# Antibody Fv variants against a Desulfovibrionaceae monooxygenase

The target was an antibiotic biosynthesis monooxygenase from Desulfovibrionaceae. Its modelled binding site spanned a helical face, a loop and neighbouring strands.

Target sequence: MIIVNATMQAATGKEKELEEILLELVKGTATEEGAVEYRLHKFADATGKYRFYEKFKDQKAFDFHCETDHFKTLFSKLGPLLAEEAVLDKLELIDSIPESK

Starting Fv: VH: QVQLVQSGAEVKKPGASVKVSCKASGYTSNFGYMHWVRQAPGQGLEWMGRIMPAMGSTKYAPRLQDRVTMTRDTSTSTVYMELSSLRSEDTAVYYCARDLFYLGLAYWGQGTTVTVSS VL: DVVMTQSPLSLPVTLGQPASISCKSSQSLQNSYGGIFLHWFQQRPGQSPRRLIYKGSDRASGVPDRFSGSGSGTDFTLKISRVEAEDVGVYYCMQDRETPFTFGQGTRLEIK

The two are predicted to dock like this:
Amino acid sequence: MIIVNATMQAATGKEKELEEILLELVKGTATEEGAVEYRLHKFADATGKYRFYEKFKDQKAFDFHCETDHFKTLFSKLGPLLAEEAVLDKLELIDSIPESK
Amino acid sequence: QVQLVQSGAEVKKPGASVKVSCKASGYTSNFGYMHWVRQAPGQGLEWMGRIMPAMGSTKYAPRLQDRVTMTRDTSTSTVYMELSSLRSEDTAVYYCARDLFYLGLAYWGQGTTVTVSS
Amino acid sequence: DVVMTQSPLSLPVTLGQPASISCKSSQSLQNSYGGIFLHWFQQRPGQSPRRLIYKGSDRASGVPDRFSGSGSGTDFTLKISRVEAEDVGVYYCMQDRETPFTFGQGTRLEIK
């Protein structure tokens, strides 16, 4: 299981355009067999700040994700929309509660 | 202000290995790829492979897959390319090049000359 | 592998005149999202390659506007509207749609 957070801050005035591209990435990623979870969040107390919580079956699935047509094309459009470079954090699960609550 | 600084020229005998380093500075993104491209004397450019420094995963050109290894050291923002079982045909200038968000090879190192001779 | 074919391979040009370089791929370099995976590089004598044009037509930072890229699908063109002495070197197209990534053979531009 590969778990990552991807964090992005929109440049001033680019918030809506950034969000639209990120929503298209969600749609494209939903087609990937190896994508387990791909959740787009907006920061509640920060304007134009977004985070993906992502889970992939294995490293091969994550590498495939980065090689898809939707990833290559949509991610290539992000640079001009960001105030700063995107940050990727690799995570390891330590513990969780059951999801049946 | 992105800079890619490679290690110095190397002279090797056939059958040896060479390890070339590429140190990056002036960028903060841990996302993207570092590529290696070589150029034999008087020849064109040949893509050798790439590494994703954030994850350590690699993809190599099939022609070189059995002889090339790419690694990284995230604490020093450095990637390495090692080519083993060297032949005279491996004499070339070796370049590292950075790919930003699928915008092509945006930044190139200065090149490292590797000479393989008996 | 995607084969990249450049023409001409040798391009002597008079200073101030236009130049045009063709790059053809064995497969489409355009995807269903409209992305274009064709890039142009310049290598001046004794120097590393540098990116000139990316995504078919976007000029890299610091590249003069006399350089332009066009094309789609399998057919791409790099144009120099007025050649200057500093433009001497070898020009390469490259595709990054499918691994292994591949370059054209190069076009050597010289002043005649």
């Amino acid at each position: 299981m590969i778990i990552v957070n991807a964090t992005m801050q929109a440049a001033t005035g680019k918030e809506k355009e950034l969000e639209e591209i990120l929503l298209e990435l969600v749609k494209g990623t939903a087609t990937e067999e190896g994508a387990v979870e791909y959740r787009l969040h907006k920061f509640a107390d920060a304007t134009g700040k977004y985070r993906f919580y992502e889970k992939f079956k294995d490293q091969k699935a994550f590498d495939f994700h980065c090689e898809t047509d939707h990833f290559k094309t949509l991610f290539s459009k992000l640079g001009p929309l960001l105030a700063e470079e995107a940050v990727l954090d690799k995570l390891e699960l330590i513990d969780s509660i059951p999801e049946s609550k | 202000q992105v800079q890619l600084v490679q290690s110095g020229a190397e002279v090797k005998k056939p059958g040896a290995s060479v390890k070339v380093s590429c140190k990056a500075s002036g960028y903060t993104s841990n996302f993207g790829y570092m590529h290696w491209v070589r150029q034999a004397p008087g020849q064109g450019l040949e893509w050798m492979g790439r590494i994703m420094p954030a994850m350590g995963s690699t993809k190599y050109a099939p022609r070189l897959q059995d002889r090339v290894t790419m690694t990284r050291d995230t604490s020093t923002s450095t990637v390495y390319m090692e080519l083993s079982s060297l032949r005279s045909e491996d004499t070339a200038v070796y370049y590292c090049a950075r790919d930003l968000f699928y915008l092509g090879l945006a930044y190139w190192g200065q090149g490292t000359t590797v000479t393989v001779s008996s | 592998d995607v084969v990249m074919t450049q023409s001409p391979l040798s391009l002597p040009v008079t200073l101030g005149q236009p130049a045009s370089i063709s790059c053809k791929s064995s497969q489409s370099l355009q995807n269903s999202y409209g992305g274009i995976f064709l890039h142009w590089f310049q290598q001046r004598p004794g120097q590393s390659p540098r990116r000139l044009i990316y995504k078919g037509s976007d000029r890299a930072s610091g590249v003069p506007d006399r350089f332009s890229g066009s094309g789609s699908g399998t057919d791409f063109t790099l144009k120099i509207s007025r050649v200057e002495a500093e433009d001497v070197g070898v020009y390469y197209c490259m595709q990054d749609r499918e691994t292994p990534f591949t370059f054209g053979q190069g076009t050597r531009l010289e002043i005649k």

On the target, Phe62, Phe71, Phe75 and Leu88 formed a hydrophobic surface, bordered by Lys72 and the acidic Asp63, Glu67, Asp69, Glu85 and Asp89. Numbering runs sequentially along each chain and follows no antibody scheme.

All structures and effects on binding were computed, not measured. Each variant was made from and compared with the best design so far, called the parent.

## The Phe75 patch and its borders

Incorporating heavy-chain F31L, S57T, F101I and L103R was predicted to reduce affinity, so the starting Fv remained the parent. Leu31 and Ile101 still touched target Phe75, and Arg103 lay against target Ser76 as the leucine had. Thr57 lost the serine's hydrogen bond to target Asp63. The contacts changed too little to explain much, although aliphatic side chains may have fitted Phe75 less well than aromatic rings.

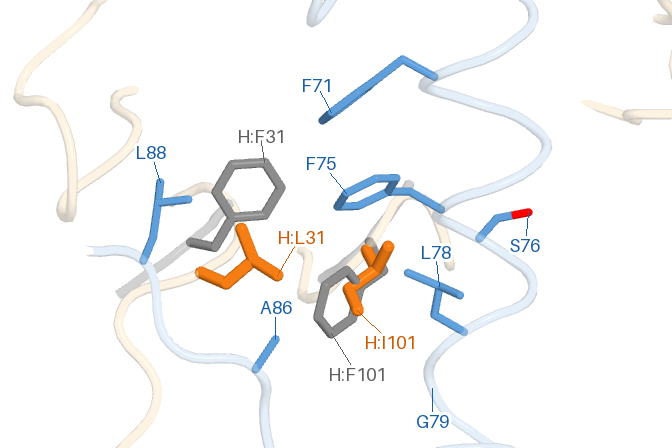
Heavy-chain F31L and F101I near target Phe75 and Leu88, with old side chains gray, new ones orange and target residues blue. Each close-up shows one of several predicted models, with close polar atoms joined by dashes; the text follows the consensus of the predictions, so the two can differ.

Due to heavy-chain S29R and F101Y with light-chain N31D and F37W, the modelled interaction was reinforced, and this variant became the parent. Tyr101 kept a ring on target Phe75, reached Gly79 and Leu82, and hydrogen-bonded to the Ala86 backbone. Arg29 lay on target Val87, whereas the serine had touched Glu85. Trp37 stayed on target Lys72, and Asp31 kept the bond to target Thr73. The tyrosine's wider reach may have helped outweigh an aspartate beside target Asp69 and the loss of heavy-chain Lys59's salt bridge to target Glu67.

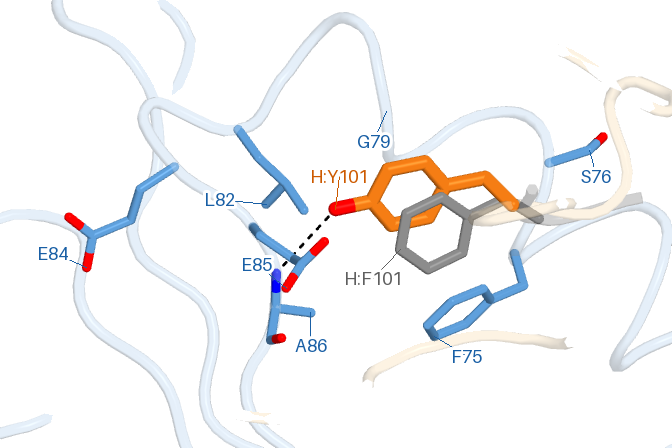
Heavy-chain F101Y with target Phe75, Gly79, Leu82 and Ala86.

For the variant with heavy-chain F31I, A54N and Y101R plus light-chain D31M, the predicted strength of binding shrank. Arg101 formed a salt bridge with target Glu85 but gave up Leu82 and the Ala86 backbone. Ile31 traded target Glu85 and Ala86 for Phe71, Asn54 only grazed target Leu88, and Met31 lost the bond to target Thr73. The salt bridges of heavy-chain Arg98 and light-chain Arg97 also disappeared, and the new ion pair apparently could not cover these losses. The mutations were dropped.

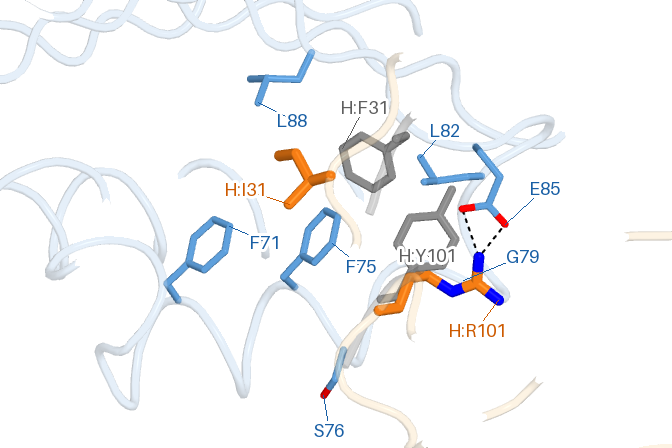
Heavy-chain Y101R and F31I with target Phe71, Phe75 and Glu85.

Per the model, binding after heavy-chain N30Y, L100R and L105P with light-chain Y33E moved upward relative to the parent, and this variant took its place. Tyr30 rested on target Glu85 and Val87, where the parent's asparagine had made no lasting contact. Arg100 formed a salt bridge with that glutamate, which the leucine had only brushed. Pro105 stayed off the target, while Glu33 kept target Asp69 and Thr73 but lost His70 and Leu74. The new packing and charge pairing at Glu85 were plausible sources of the gain, though neither was isolated.

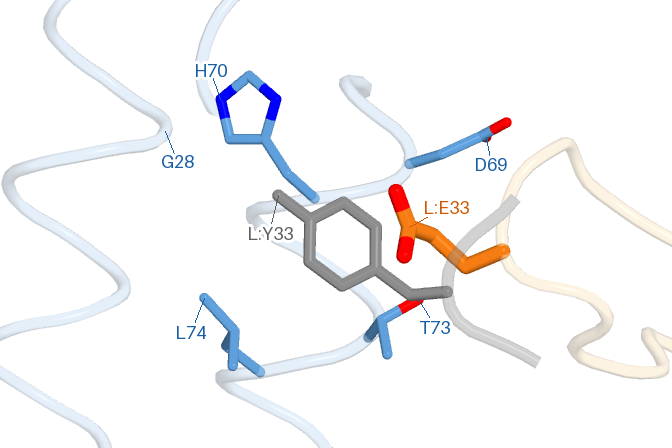
Light-chain Y33E with target Asp69, His70, Thr73 and Leu74.

## The Asp69 rim and the helical face

Incorporating light-chain S32T, G35A, D58N and E98Q was not expected to alter affinity appreciably, and the parent was kept. Thr32 preserved the serine's hydroxyl and its hydrogen bonds to target Asp69. Ala35 only skimmed target Thr73, and positions 58 and 98 remained outside the interface, consistent with the neutral result.

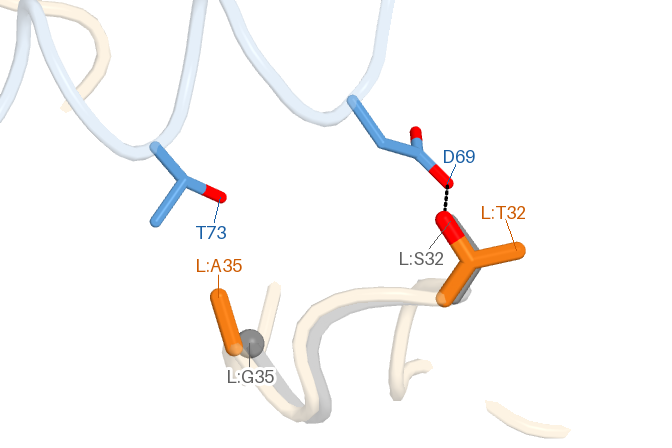
Light-chain S32T and G35A with target Asp69 and Thr73.

Due to heavy-chain Y30D and L103M with light-chain D31W and R97S, the computed interaction was severely undermined, and the variant was discarded. Asp30 lost the tyrosine's packing and brought a negative charge toward target Glu85. Ser97 gained a backbone hydrogen bond with target Lys72 but lost the salt bridge to Asp69, while Met103 made no lasting contact. Trp31 removed a like-charge pairing with target Asp69, but any relief was evidently outweighed.

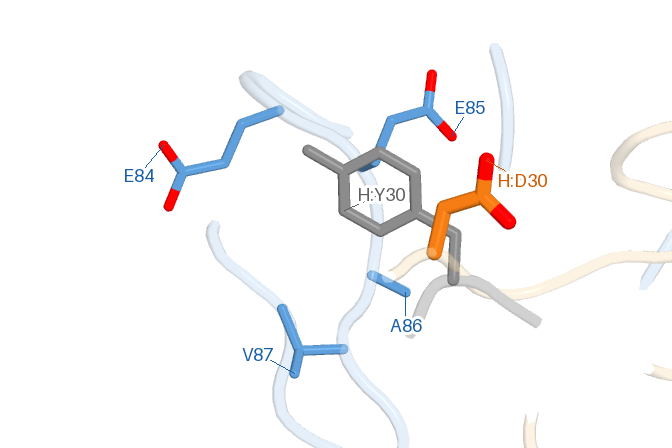
Heavy-chain Y30D with target Glu84, Glu85, Ala86 and Val87.

For the variant with heavy-chain S57M and Y101D plus light-chain D31E and S32T, modelled binding weakened, and the parent stood. Asp101 retained target Phe75 but lost Leu78 and Gly79, and a carboxylate on this nonpolar surface was probably costly. Met57 added packing on target Phe62, Asp63 and Cys66, and Glu31 bonded to target Thr73. Thr32 lost its bonds to target Asp69 this time, suggesting that its behaviour depended on its neighbours.

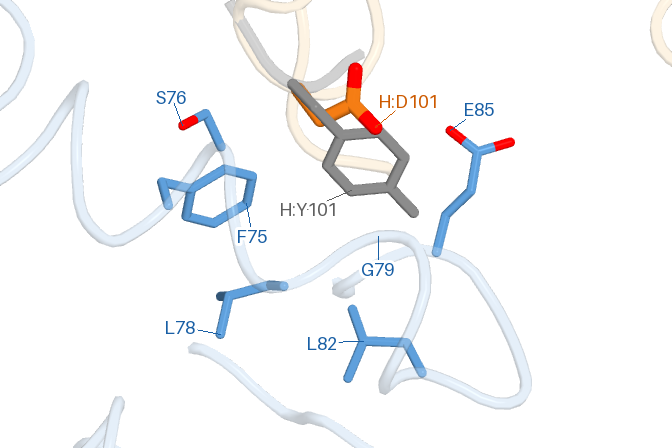
Heavy-chain Y101D with target Phe75, Leu78 and Gly79.

Per the model, binding after heavy-chain R50G, A54G and Y102I with light-chain R97K moved sharply downward, and none was retained. Tyr102 had combined packing on target Phe71, Lys72 and Phe75 with a hydrogen bond to the Cys66 backbone. Isoleucine lost both Phe71 and that bond. Gly50 lost the salt bridge to target Glu67, and Gly54 left target Leu88. Despite its charge, Lys97 did not pair with target Asp69, perhaps because that required arginine's reach.

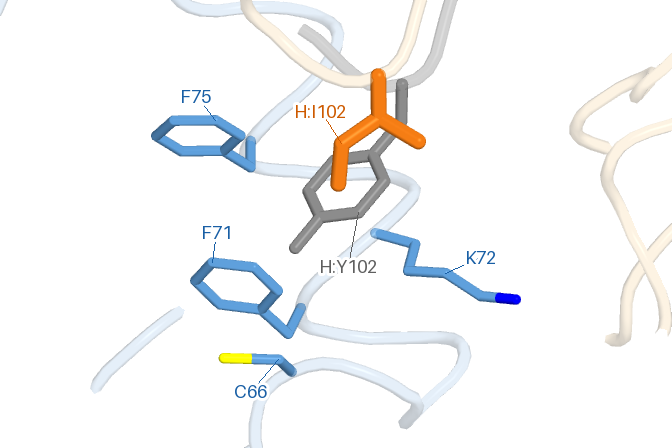
Heavy-chain Y102I with target Cys66, Phe71, Lys72 and Phe75.

## The strands and the acidic edges

Incorporating heavy-chain Y30H, M55Y and L103H with light-chain R97I lowered predicted affinity, leaving the parent in place. Met55 had lain among target Val4, Phe62, Leu88 and Lys90, and the stiffer tyrosine lost Leu88. Ile97 could not form the salt bridge to target Asp69. His30 exchanged target Val87 for a bond to the Ala86 backbone, and His103 bonded to the backbone of target Ser76, but these additions apparently fell short.

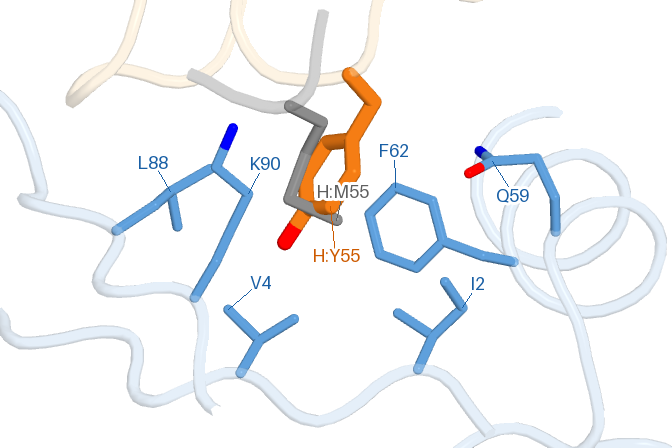
Heavy-chain M55Y with target Val4, Phe62, Leu88 and Lys90.

Due to heavy-chain Y30W and R100L with light-chain E33G and R97K, the predicted interaction was greatly weakened, and the variant was set aside. Trp30 did not settle on target Glu85 and Val87, so an aromatic ring alone seemed insufficient there. Leu100 still touched target Glu85 but had no charge to pair with it. Gly33 lost target Asp69 and Thr73, and Lys97 again missed the arginine's salt bridge.

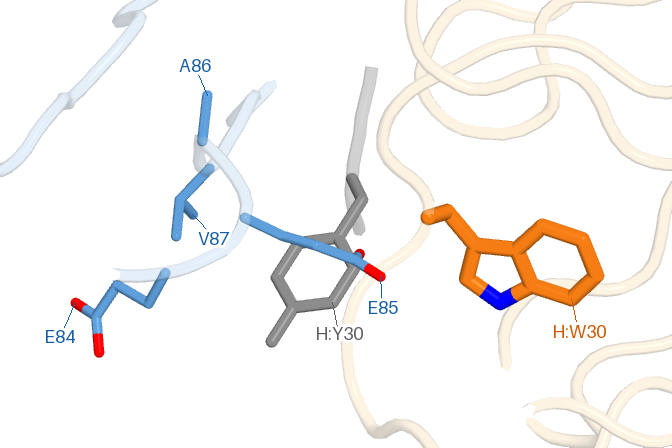
Heavy-chain Y30W with target Glu85, Ala86 and Val87.

For the variant with heavy-chain R29D and M52L plus light-chain E33Y and G35A, the computed strength of binding shrank, and the parent was retained. Arg29 had rested on target Val87, shared a backbone hydrogen bond with Leu88 and paired with Asp89. Aspartate lost all of these and sat near target Glu85, a likely source of repulsion. Elsewhere the changes were milder: Leu52 kept target Phe62, the restored Tyr33 regained target His70, and Ala35 hardly reached target Thr73.

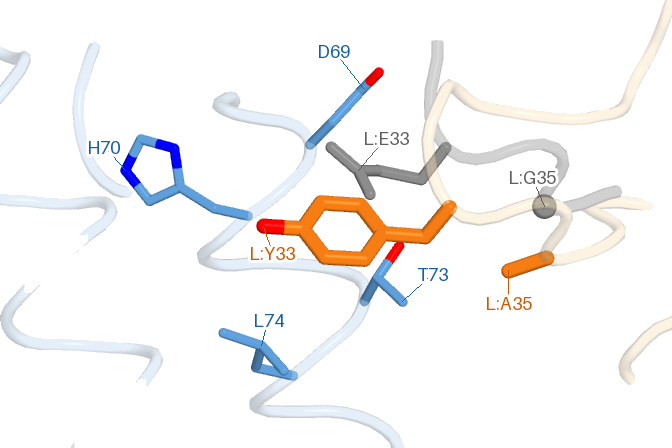
Light-chain E33Y and G35A with target Asp69, His70 and Thr73.

Per the model, binding after heavy-chain F31H, M52R and R100Q with light-chain D31G fell far below that of the parent, which was kept. His31 lost target Cys66 and the backbone bond with Ala86. Arg52 gained salt bridges to target Asp63 and Glu67 but left Phe62. Gln100 offered target Glu85 only a neutral hydrogen bond, and light-chain Gly31 scarcely met target Asp69. New ion pairs again seemed unable to offset the accompanying losses.

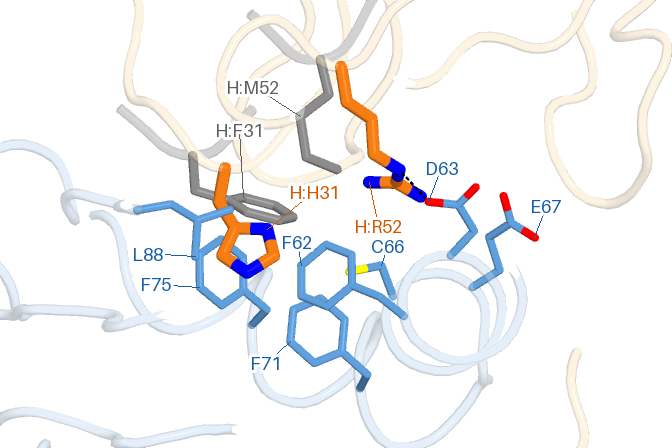
Heavy-chain F31H and M52R with target Phe62, Asp63, Glu67 and Phe75.

Incorporating heavy-chain Y30L, Y33M and M55V with light-chain R97Y was expected to reduce affinity greatly, so the mutations were dropped. Valine, shorter than methionine, kept target Phe62 but lost Val4, Leu88 and Lys90, probably leaving that patch underfilled. Neither Leu30 nor Met33 held a stable contact, although the tyrosine at heavy-chain 33 had itself been marginal. Tyr97 made a backbone bond to target Lys72 in place of the Asp69 salt bridge.

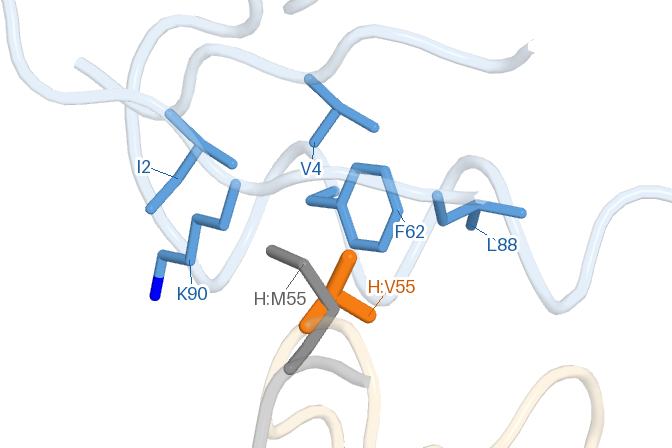
Heavy-chain M55V with target Val4, Phe62, Leu88 and Lys90.

With heavy-chain R50K and R100K plus light-chain D31E and E33D, the modelled interaction was essentially undisturbed, and the parent stayed. Lys50 and Lys100 maintained the salt bridges to target Glu67 and Glu85, respectively, suggesting that charge mattered more than exact shape there. Glu31 and Asp33 both lost packing on target Asp69, with no evident net cost.

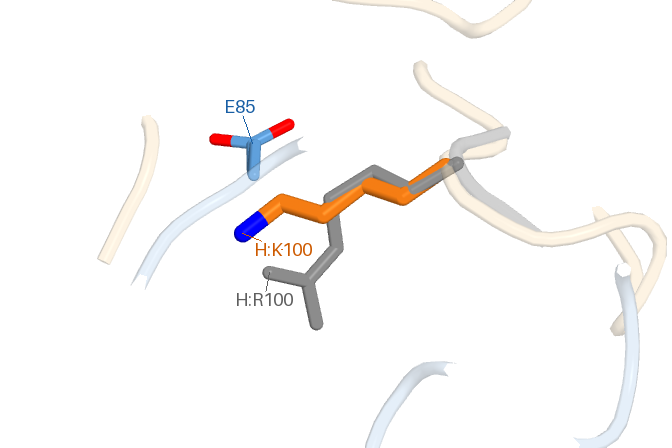
Heavy-chain R100K with target Glu85.

## The aromatic centre

For the variant with heavy-chain Y30F, Y101R and Y102D plus light-chain D31I, predicted binding strength shrank markedly, and the variant was not kept. Phe30 and Ile31 preserved their predecessors' packing. Arg101 paired with target Glu85 and Asp102 with target Lys72, but both left Phe75. Asp102 also lost target Phe71 and the Cys66 backbone bond. Covering the hydrophobic centre was probably worth more than pairing with the charges around it.

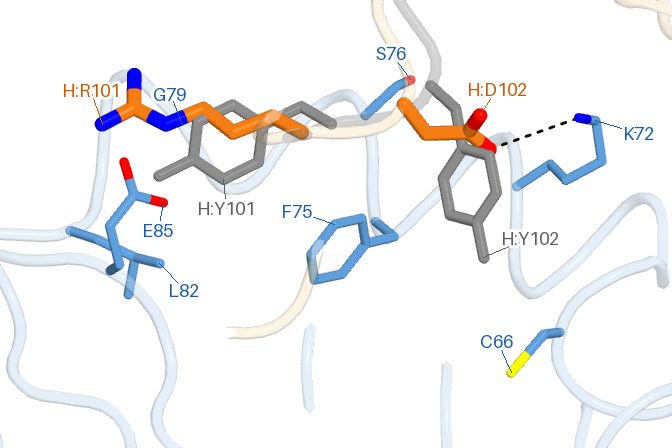
Heavy-chain Y101R and Y102D with target Lys72, Phe75 and Glu85.

Per the model, binding after heavy-chain F31D, S57E, R100K and Y101M moved steeply downward, leaving the parent unchanged. Asp31 put a charge against target Phe75 and Leu88 while losing Cys66, Phe71 and the Ala86 bond. Glu57 approached the like-charged target Asp63, and Met101 lost target Gly79. Lys100 again held its salt bridge, which made the new acids likelier causes of the decline.

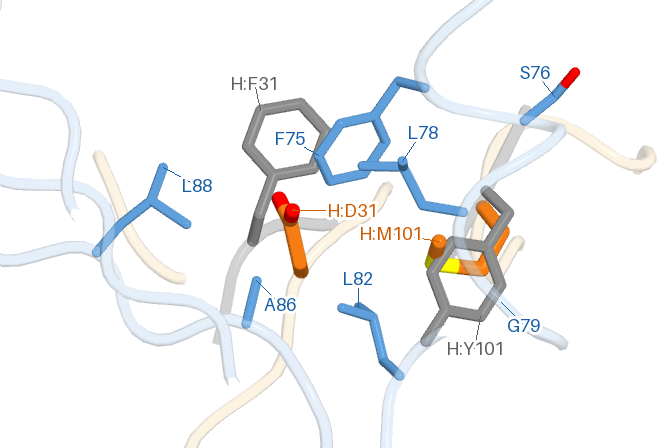
Heavy-chain F31D and Y101M with target Phe75, Leu78, Ala86 and Leu88.

## The whole interface

The best design was the fourth variant, carrying heavy-chain S29R, N30Y, L100R, F101Y and L105P with light-chain N31D, Y33E and F37W. It was predicted to bind far better than the starting Fv, with a confidently modelled interface.

Final Fv: VH: QVQLVQSGAEVKKPGASVKVSCKASGYTRYFGYMHWVRQAPGQGLEWMGRIMPAMGSTKYAPRLQDRVTMTRDTSTSTVYMELSSLRSEDTAVYYCARDRYYLGPAYWGQGTTVTVSS VL: DVVMTQSPLSLPVTLGQPASISCKSSQSLQDSEGGIWLHWFQQRPGQSPRRLIYKGSDRASGVPDRFSGSGSGTDFTLKISRVEAEDVGVYYCMQDRETPFTFGQGTRLEIK

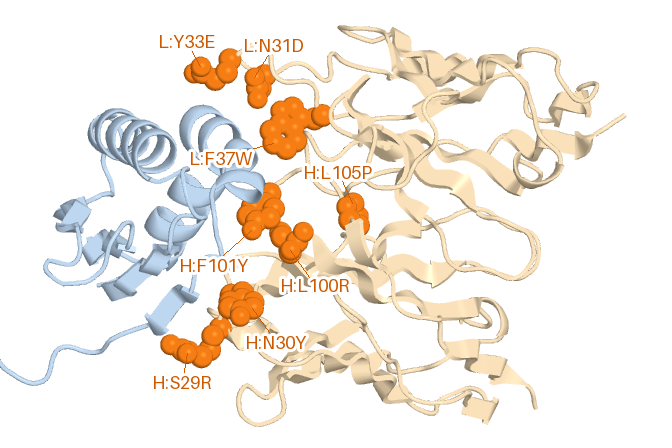
The final complex, with the target pale blue, the binder pale orange and side chains that differ from the start as orange spheres.

Because mutations always came in groups, preferences at individual positions remained inferences. At the centre, the predictions favored aromatic rings over target Phe71 and Phe75, supplied by heavy-chain Phe31, Tyr101 and Tyr102. They also favored a long, flexible nonpolar side chain, heavy-chain Met55, against target Val4, Phe62 and Leu88, and heavy-chain Tyr30 across target Glu85 and Val87.

Around that centre, they favored positive charges facing the target's acids: heavy-chain Arg29 at Asp89, arginine or lysine at heavy-chain 50 and 100 for Glu67 and Glu85, and specifically arginine at light-chain 97 for Asp69. Conservative changes at light-chain 31 to 33 could be tolerated. The predictions disfavored acids at heavy-chain 29 to 31, charged or aliphatic replacements for the central rings, and new salt bridges gained at the expense of hydrophobic packing.